Designing a minibinder against bile-acid 7-alpha-dehydratase

The binder covers a patch of bile-acid 7-alpha-dehydratase from Streptosporangiaceae that spans a helix, several strands and the C-terminal tail, mixing nonpolar side chains with arginines and acidic residues. The structures here are models, and every effect on binding is computed rather than measured.

Target sequence: MTDDRLQRLWDVEEIKRLKARYFRHLDAKEWDDFREVFAADARIDIGGVVRTLDEFISLTRAWLGDAVTVHSGSMPEIAVTGPGEAVGIWSMHDYIAFPDDGGPPRGMHGYGHYHETYRQVDGRWRIHTIRLTRLRIDPFEGGIPDV

Starting binder, 94 residues: GELKLAILKLLGYLSFALQWLQAMGSSEAERRQLAEIDRIRKRLDVALARVNEREAAGIDADEGEDAPALREAIRRAREQVRQVMEAVRERARQ

Predicted starting complex, target first:
């Protein structure tokens, strides 16, 4: 069906825009806009700890503080799996640079994959689940700030 | 308040430490990271005790409003630490 294939292509493109907003709002620390990227009942599995949306945003905001971040995803494998349902896998890179504390630069590059599900809510795609798998972390000379 | 922020920072750092453990490729690096994870877990135990003490005493209504959510977040994090430690021990038996 030509219309069905066109709808799937449109949905895939909308999901790419959704994930782009995820990265942009996270890096710009626009937490209210970042929240709107997710379904209200989203579950985030990063580091083997599954969190609600509120938990994830609160802890991320607190830990990142004033760090300069660049999160990115590429080469997505996105499939529409049913009405208002989709899955995606993204190649992941993140860069985190913590504020200068007088020593060697602190931060890291991270590499891995996002494994995600998406759900349509009131006609708009939202992230429903994220699982992050890590392949590599390359810390800067100063490592990560002590806690 | 200050206690809530401190707990959130510890939880964030723990999340990162657990992610980093997944990316390590040698048993020496893993051992050092597990020691760091255990240090954070102990600090979370102290923080949990502080949350419970303040709630029982009726001190600081703002942090008291957050106490159930903070307790739950700490409990989930501790459970995940246990699971990760178990998985590492299982691999070491190979």
């Amino acid at each position: 069906m030509t219309d069905d294939r066109l709808q799937r292509l449109w949905d895939v493109e909308e999901i790419k825009r959704l994930k782009a907003r995820y990265f942009r709002h996270l890096d710009a620390k626009e937490w209210d806009d970042f929240r709107e990227v997710f379904a209200a009942d989203a579950r985030i599995d990063i580091g083997g700890v599954v969190r609600t949306l509120d938990e994830f945003i609160s802890l991320t905001r607190a830990w990142l503080g004033d760090a300069v971040t660049v999160h990115s995803g590429s080469m997505p494998e996105i499939a529409v799996t049913g009405p208002g349902e989709a899955v995606g896998i993204w190649s992941m890179h993140d860069y985190i640079a913590f504020p200068d504390d007088g020593g060697p630069p602190r931060g890291m590059h991270g590499y891995g994959h996002y494994h995600e599900t998406y759900r349509q809510v009131d006609g708009r795609w939202r992230i429903h689940t994220i699982r992050l798998t890590r392949l590599r972390i390359d810390p800067f000379e100063g490592g990560i700030p002590d806690v | 308040g200050e206690l809530k922020l401190a707990i959130l920072k510890l939880l964030g750092y723990l999340s990162f430490a657990l992610q980093w453990l997944q990316a390590m490729g040698s048993s020496e690096a893993e051992r050092r990271q597990l020691a760091e994870i255990d240090r954070i877990r102990k600090r979370l135990d102290v923080a949990l005790a502080r949350v419970n003490e303040r709630e029982a005493a009726g001190i600081d209504a703002d942090e008291g409003e957050d106490a159930p959510a903070l307790r739950e977040a700490i409990r989930r994090a501790r459970e995940q630490v246990r699971q990760v430690m178990e998985a590492v021990r299982e691999r070491a038996r190979q």

The binder has three helices, and the first supplies most of the interface. Every mutation is in the binder and is compared with the best design so far, initially the starting sequence.

1. Gln19→Met, in helix 1, is predicted to weaken binding greatly. The glutamine lies against the target's Ile46 and Arg134 and hydrogen-bonds to that arginine. Methionine is similar in length but lacks the amide, which may be why this design cannot be placed reliably on the target.

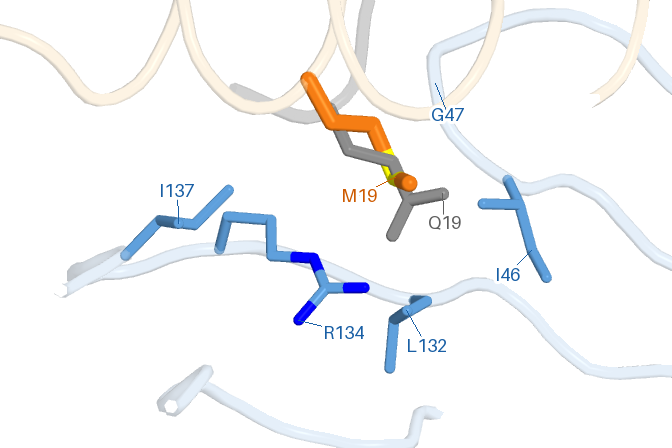
Gln19→Met near Ile46 and Arg134, with the old side chain in gray, the new one in orange and target residues in blue. Throughout, dashed lines are the polar contacts of just the one model drawn; only those that persist from model to model count as bonds in the text.

2. Gln22→Trp is predicted to be very harmful. This helix 1 glutamine only grazes the target's Gly47, Gly48 and Arg134. No dependable complex emerges with tryptophan, so crowding by the rigid indole is only a guess.

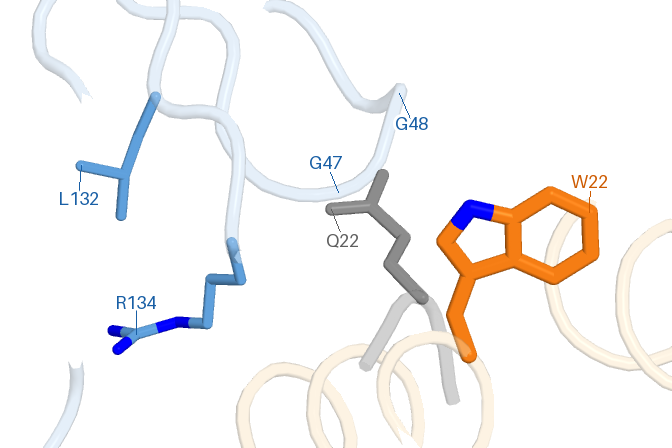
Gln22→Trp beside the target's Gly47, Gly48 and Arg134.

3. With Tyr13→Val, binding is predicted to weaken. The tyrosine extends from helix 1 to the target's Trp63 and to Ile144 and Val147 in the tail. Valine keeps Trp63 and Val147 but loses Ile144, suggesting that a longer side chain is needed to span this surface.

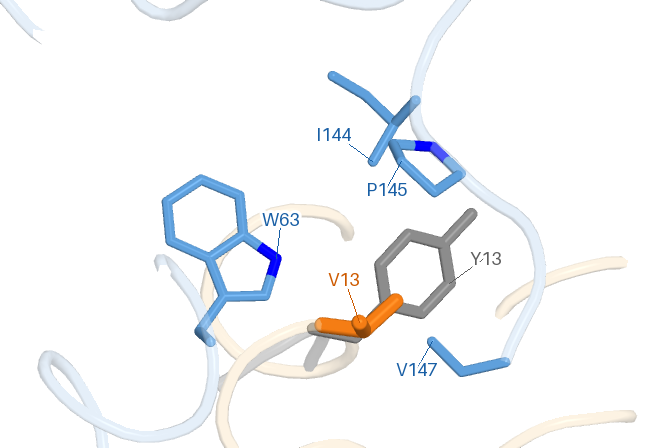
Tyr13→Val with target residues Trp63, Ile144 and Val147.

4. Leu8→Val is predicted to do major harm. Early in helix 1, the leucine rests against Ser58 and Ala62 of the target's helix, while the valine design has no trustworthy binding mode. Valine's shorter reach and poorer helix propensity could both contribute.

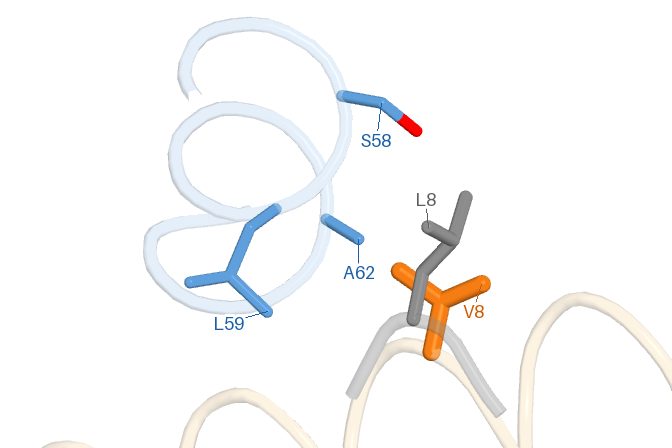
Leu8→Val facing the target's Ser58, Leu59 and Ala62.

5. For Gly12→Trp, the prediction is much weaker binding. The glycine brushes the target's Leu59 and Trp63, and its lack of a side chain probably lets the two helices approach closely. The tryptophan design finds no convincing placement, consistent with too little room.

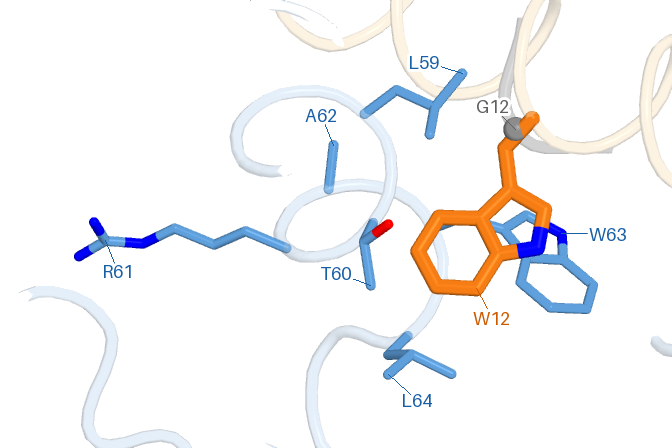
Gly12→Trp laid onto the earlier design's pose, near the target's Leu59 and Trp63.

6. Leu8→Tyr is predicted to be harmless, with no clear gain. Tyrosine keeps the target's Ser58 and trades Ala62 for Leu59. The binder's Leu11 also picks up Leu59, and its Ala73 meets the target's Glu55, which may offset the loss. The starting sequence remains the best design so far.

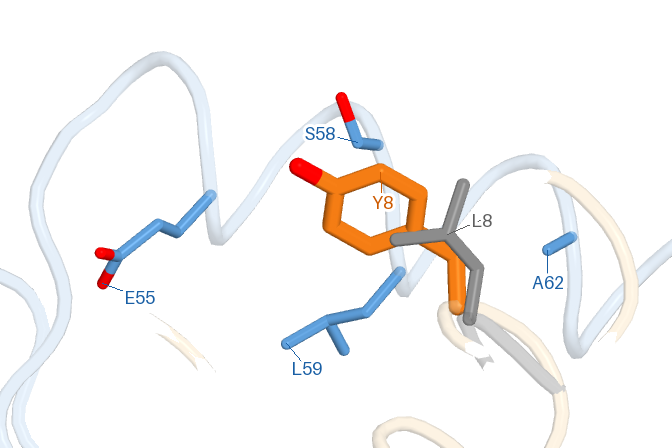
Leu8→Tyr alongside the target's Glu55, Ser58, Leu59 and Ala62.

7. Arg91→Lys, near the end of helix 3, is predicted to strengthen binding. Both residues are positively charged, and neither makes lasting contact with the target. The binder's Gln22 gains a hydrogen bond to the backbone of the target's Arg134, but the contacts do not explain how such a distant mutation helps. Lys91 is carried forward in the best design so far.

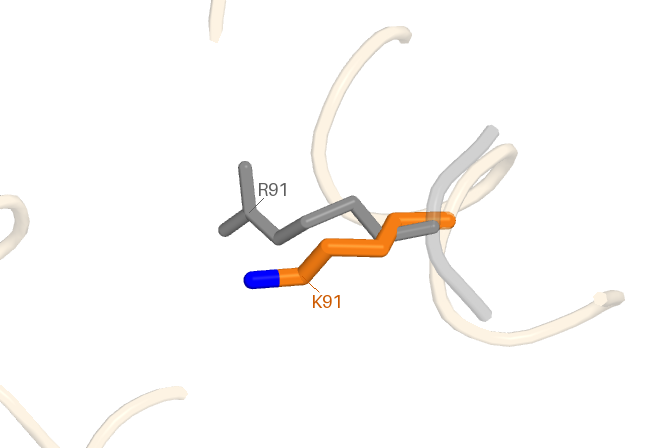
Arg91→Lys, with no target residue close enough to be drawn.

8. Leu8→Phe is predicted to be harmful. In the Lys91 background, the leucine contacts the target's Ser58, Leu59 and Ala62, and phenylalanine gives up Ala62. Tyrosine lost it too without a penalty, so that loss alone is an incomplete explanation. The hydroxyl or the different background might account for the difference.

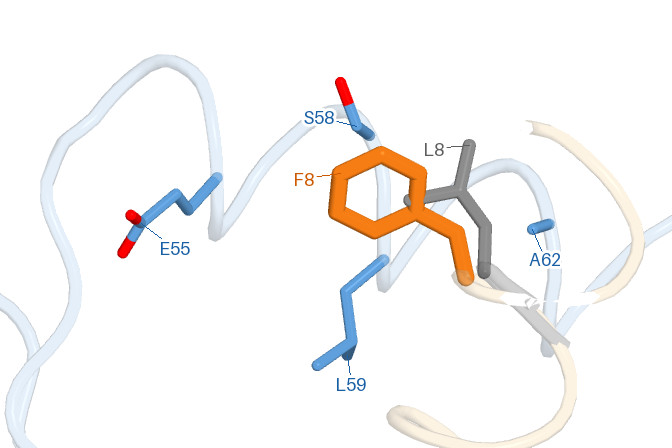
Leu8→Phe next to the target's Ser58, Leu59 and Ala62.

9. Leu10→Phe is predicted to weaken binding sharply. This helix 1 leucine sits against the target's Val147, which phenylalanine hardly reaches. The binder's Lys9 picks up Val147 while Tyr13 loses it, and farther along, Leu18 and Gln19 lose the target's Gly47 and Ile46, respectively. The ring seems to disturb how the whole helix sits.

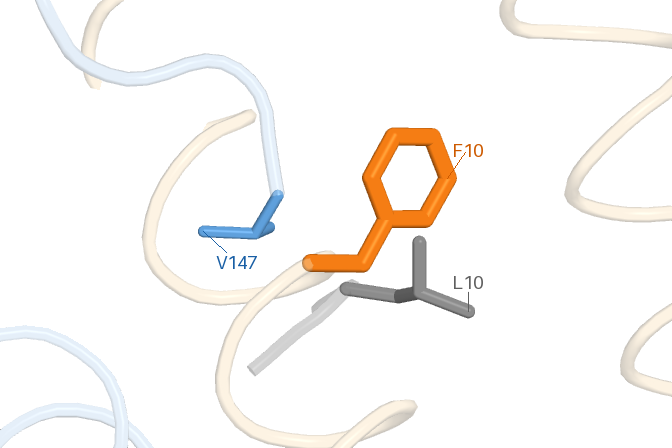
Leu10→Phe near the target's Val147.

10. Weaker binding is also predicted for Ala23→Met. Late in helix 1, the alanine contacts the target's Arg136, and methionine extends this to Leu135 and Ile137. However, the binder's Leu8 loses Leu59, Leu18 loses Gly47 and Gln19 loses Ile46. Despite some new contacts with Gly47, the longer side chain may shift the helix unfavorably.

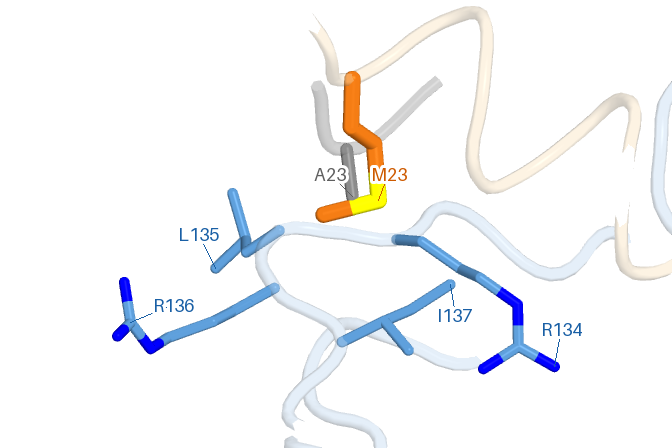
Ala23→Met against the target's Leu135, Arg136 and Ile137.

11. Ser15→Phe is predicted to be strongly harmful. The serine, midway along helix 1, skims the target's Ile46, Gly47 and Arg51. Phenylalanine engages Ile46 and Phe56, seemingly a good hydrophobic match, but the binder's Leu8 loses Ser58 and Leu59, and Leu18 loses Gly47. The ring may act as a wedge.

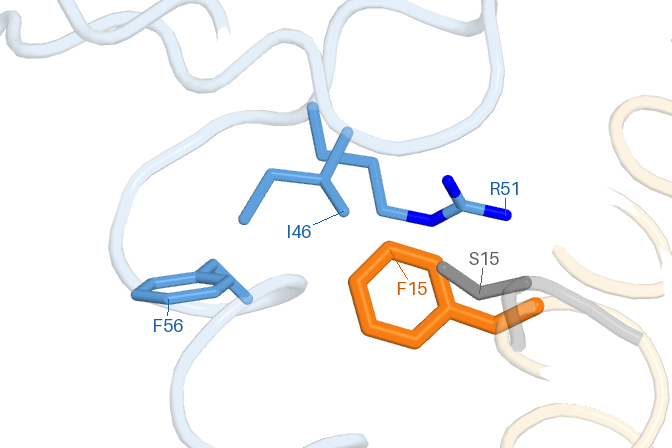
Ser15→Phe among the target's Ile46, Arg51 and Phe56.

12. Phe16→Tyr is predicted to weaken binding substantially. The phenylalanine projects from helix 1 into a nonpolar cluster of the target's Trp63, Met108, Ile137 and Ile144. Tyrosine loses both isoleucines, and the binder's Gln22 loses its hydrogen bond to Arg134. A hydroxyl at the ring's tip is probably costly to bury here.

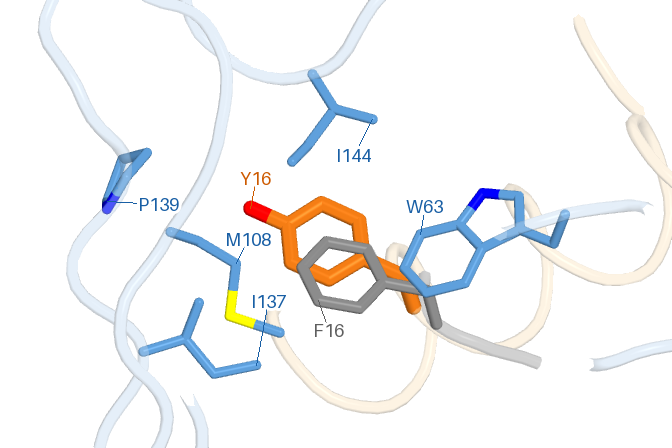
Phe16→Tyr with the target's Trp63, Met108, Ile137 and Ile144.

13. A large drop in binding is predicted for Ser15→Tyr. Where serine makes only glancing contact, tyrosine leans on the target's Val49 and Arg51. The binder's Gln19 and Gln80 gain contacts with Gly47, but Leu18 loses that residue and Gln22 loses its hydrogen bond to Arg134. Both aromatics fare badly at position 15 despite finding different partners, which points to bulk as the problem.

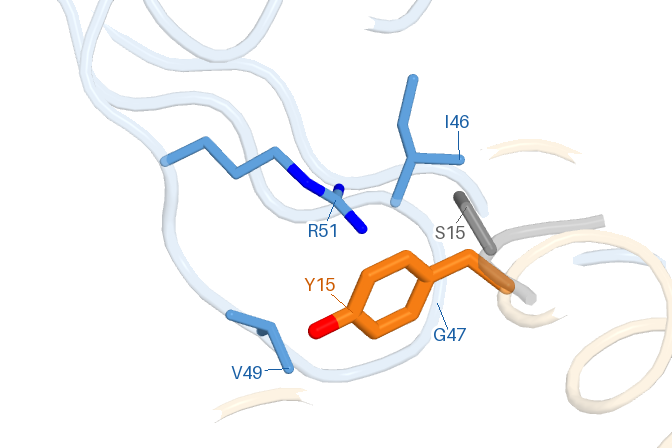
Ser15→Tyr near the target's Ile46, Val49 and Arg51.

14. Arg43→His, in helix 2, is predicted to be harmful. The arginine forms a salt bridge with the target's Asp146 and a hydrogen bond to the backbone of Val147. Histidine, shorter and mostly neutral, keeps neither, likely loosening this design's hold on the tail.

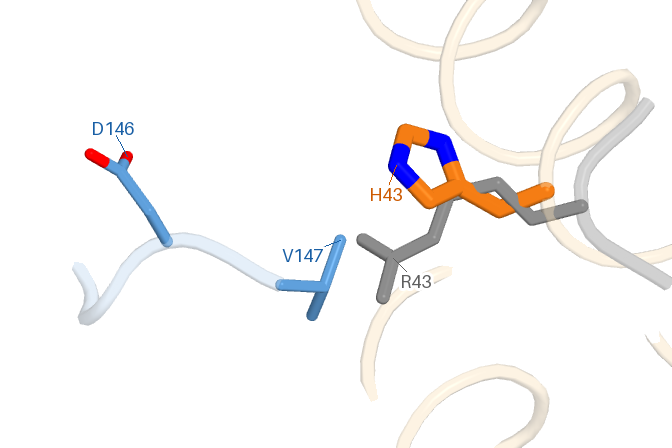
Arg43→His beside the target's Asp146 and Val147.

15. Gln19→Phe is predicted to weaken binding severely. Like methionine, phenylalanine cannot replace the glutamine's hydrogen bond to the target's Arg134, and again the complex is too uncertain to interpret. The same result from a flexible side chain and an aromatic one suggests that the polar amide matters.

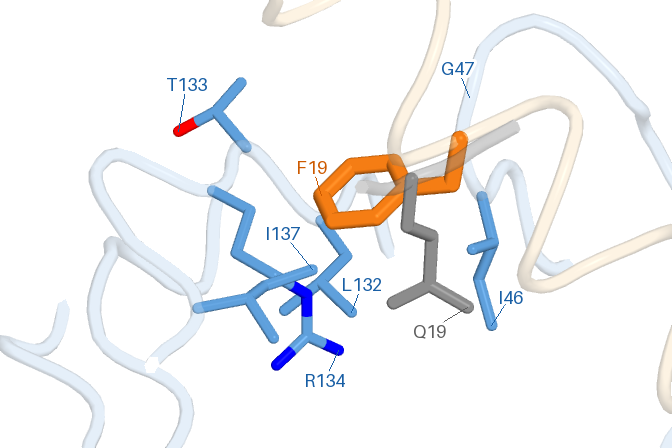
Gln19→Phe near the target's Ile46 and Arg134.

16. Phe16→Trp is predicted to strengthen binding greatly. Like phenylalanine, tryptophan contacts the target's Trp63, Met108 and Ile137, but it exchanges Ile144 for Ile96 and Arg134. The binder's Tyr13 gains backbone hydrogen bonds to Pro145 and Asp146, and its Glu36 no longer sits near the like-charged Asp146, though Lys9 loses Ala62 and Gln22 loses its bond to Arg134. The indole probably fills the hydrophobic site better, without tyrosine's protruding hydroxyl. Trp16 is kept.

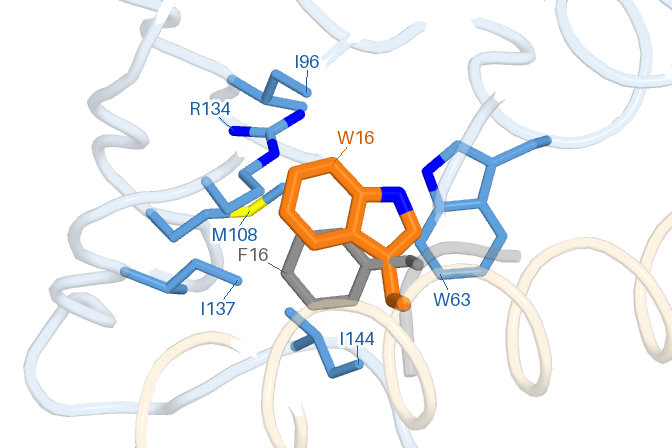
Phe16→Trp surrounded by the target's Trp63, Ile96, Met108, Arg134 and Ile137.

The best design overall combines Arg91→Lys with Phe16→Trp. Its interface is confidently modelled, and it is predicted to bind much more strongly than the starting design.

Final sequence: GELKLAILKLLGYLSWALQWLQAMGSSEAERRQLAEIDRIRKRLDVALARVNEREAAGIDADEGEDAPALREAIRRAREQVRQVMEAVREKARQ

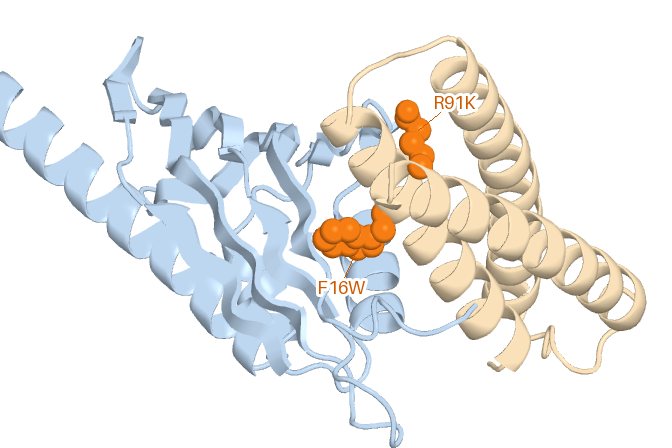
The final complex, with the target in pale blue, the binder in pale orange and the side chains that differ from the start as orange spheres.

For this target, the predictions favor an interface carried by helix 1. Binder position 16 wants a large, mostly nonpolar aromatic, with tryptophan the best of those tried. Tyr13 spans the target's Trp63 and tail, Gln19 supplies an amide for Arg134, and leucine at positions 8 and 10 is a sound choice, with tyrosine tolerated at 8 in the starting background. The binder's Leu5 and Trp20 add nonpolar contacts but are untested.

Outside helix 1, the guidance is less firm. Lys91 is favored for unclear reasons. Arginine is preferred to histidine at 43, yet the final model no longer shows it holding the tail. Instead, the binder's Val81, Arg82 and Met85 meet the target's Val147, and its Asp45 pairs with Arg51.

The predictions favor keeping binder positions 12, 15 and 23 small. They argue against valine at 8 or 13, phenylalanine at 8 or 10, tyrosine at 16, nonpolar replacements at 19 and tryptophan at 22.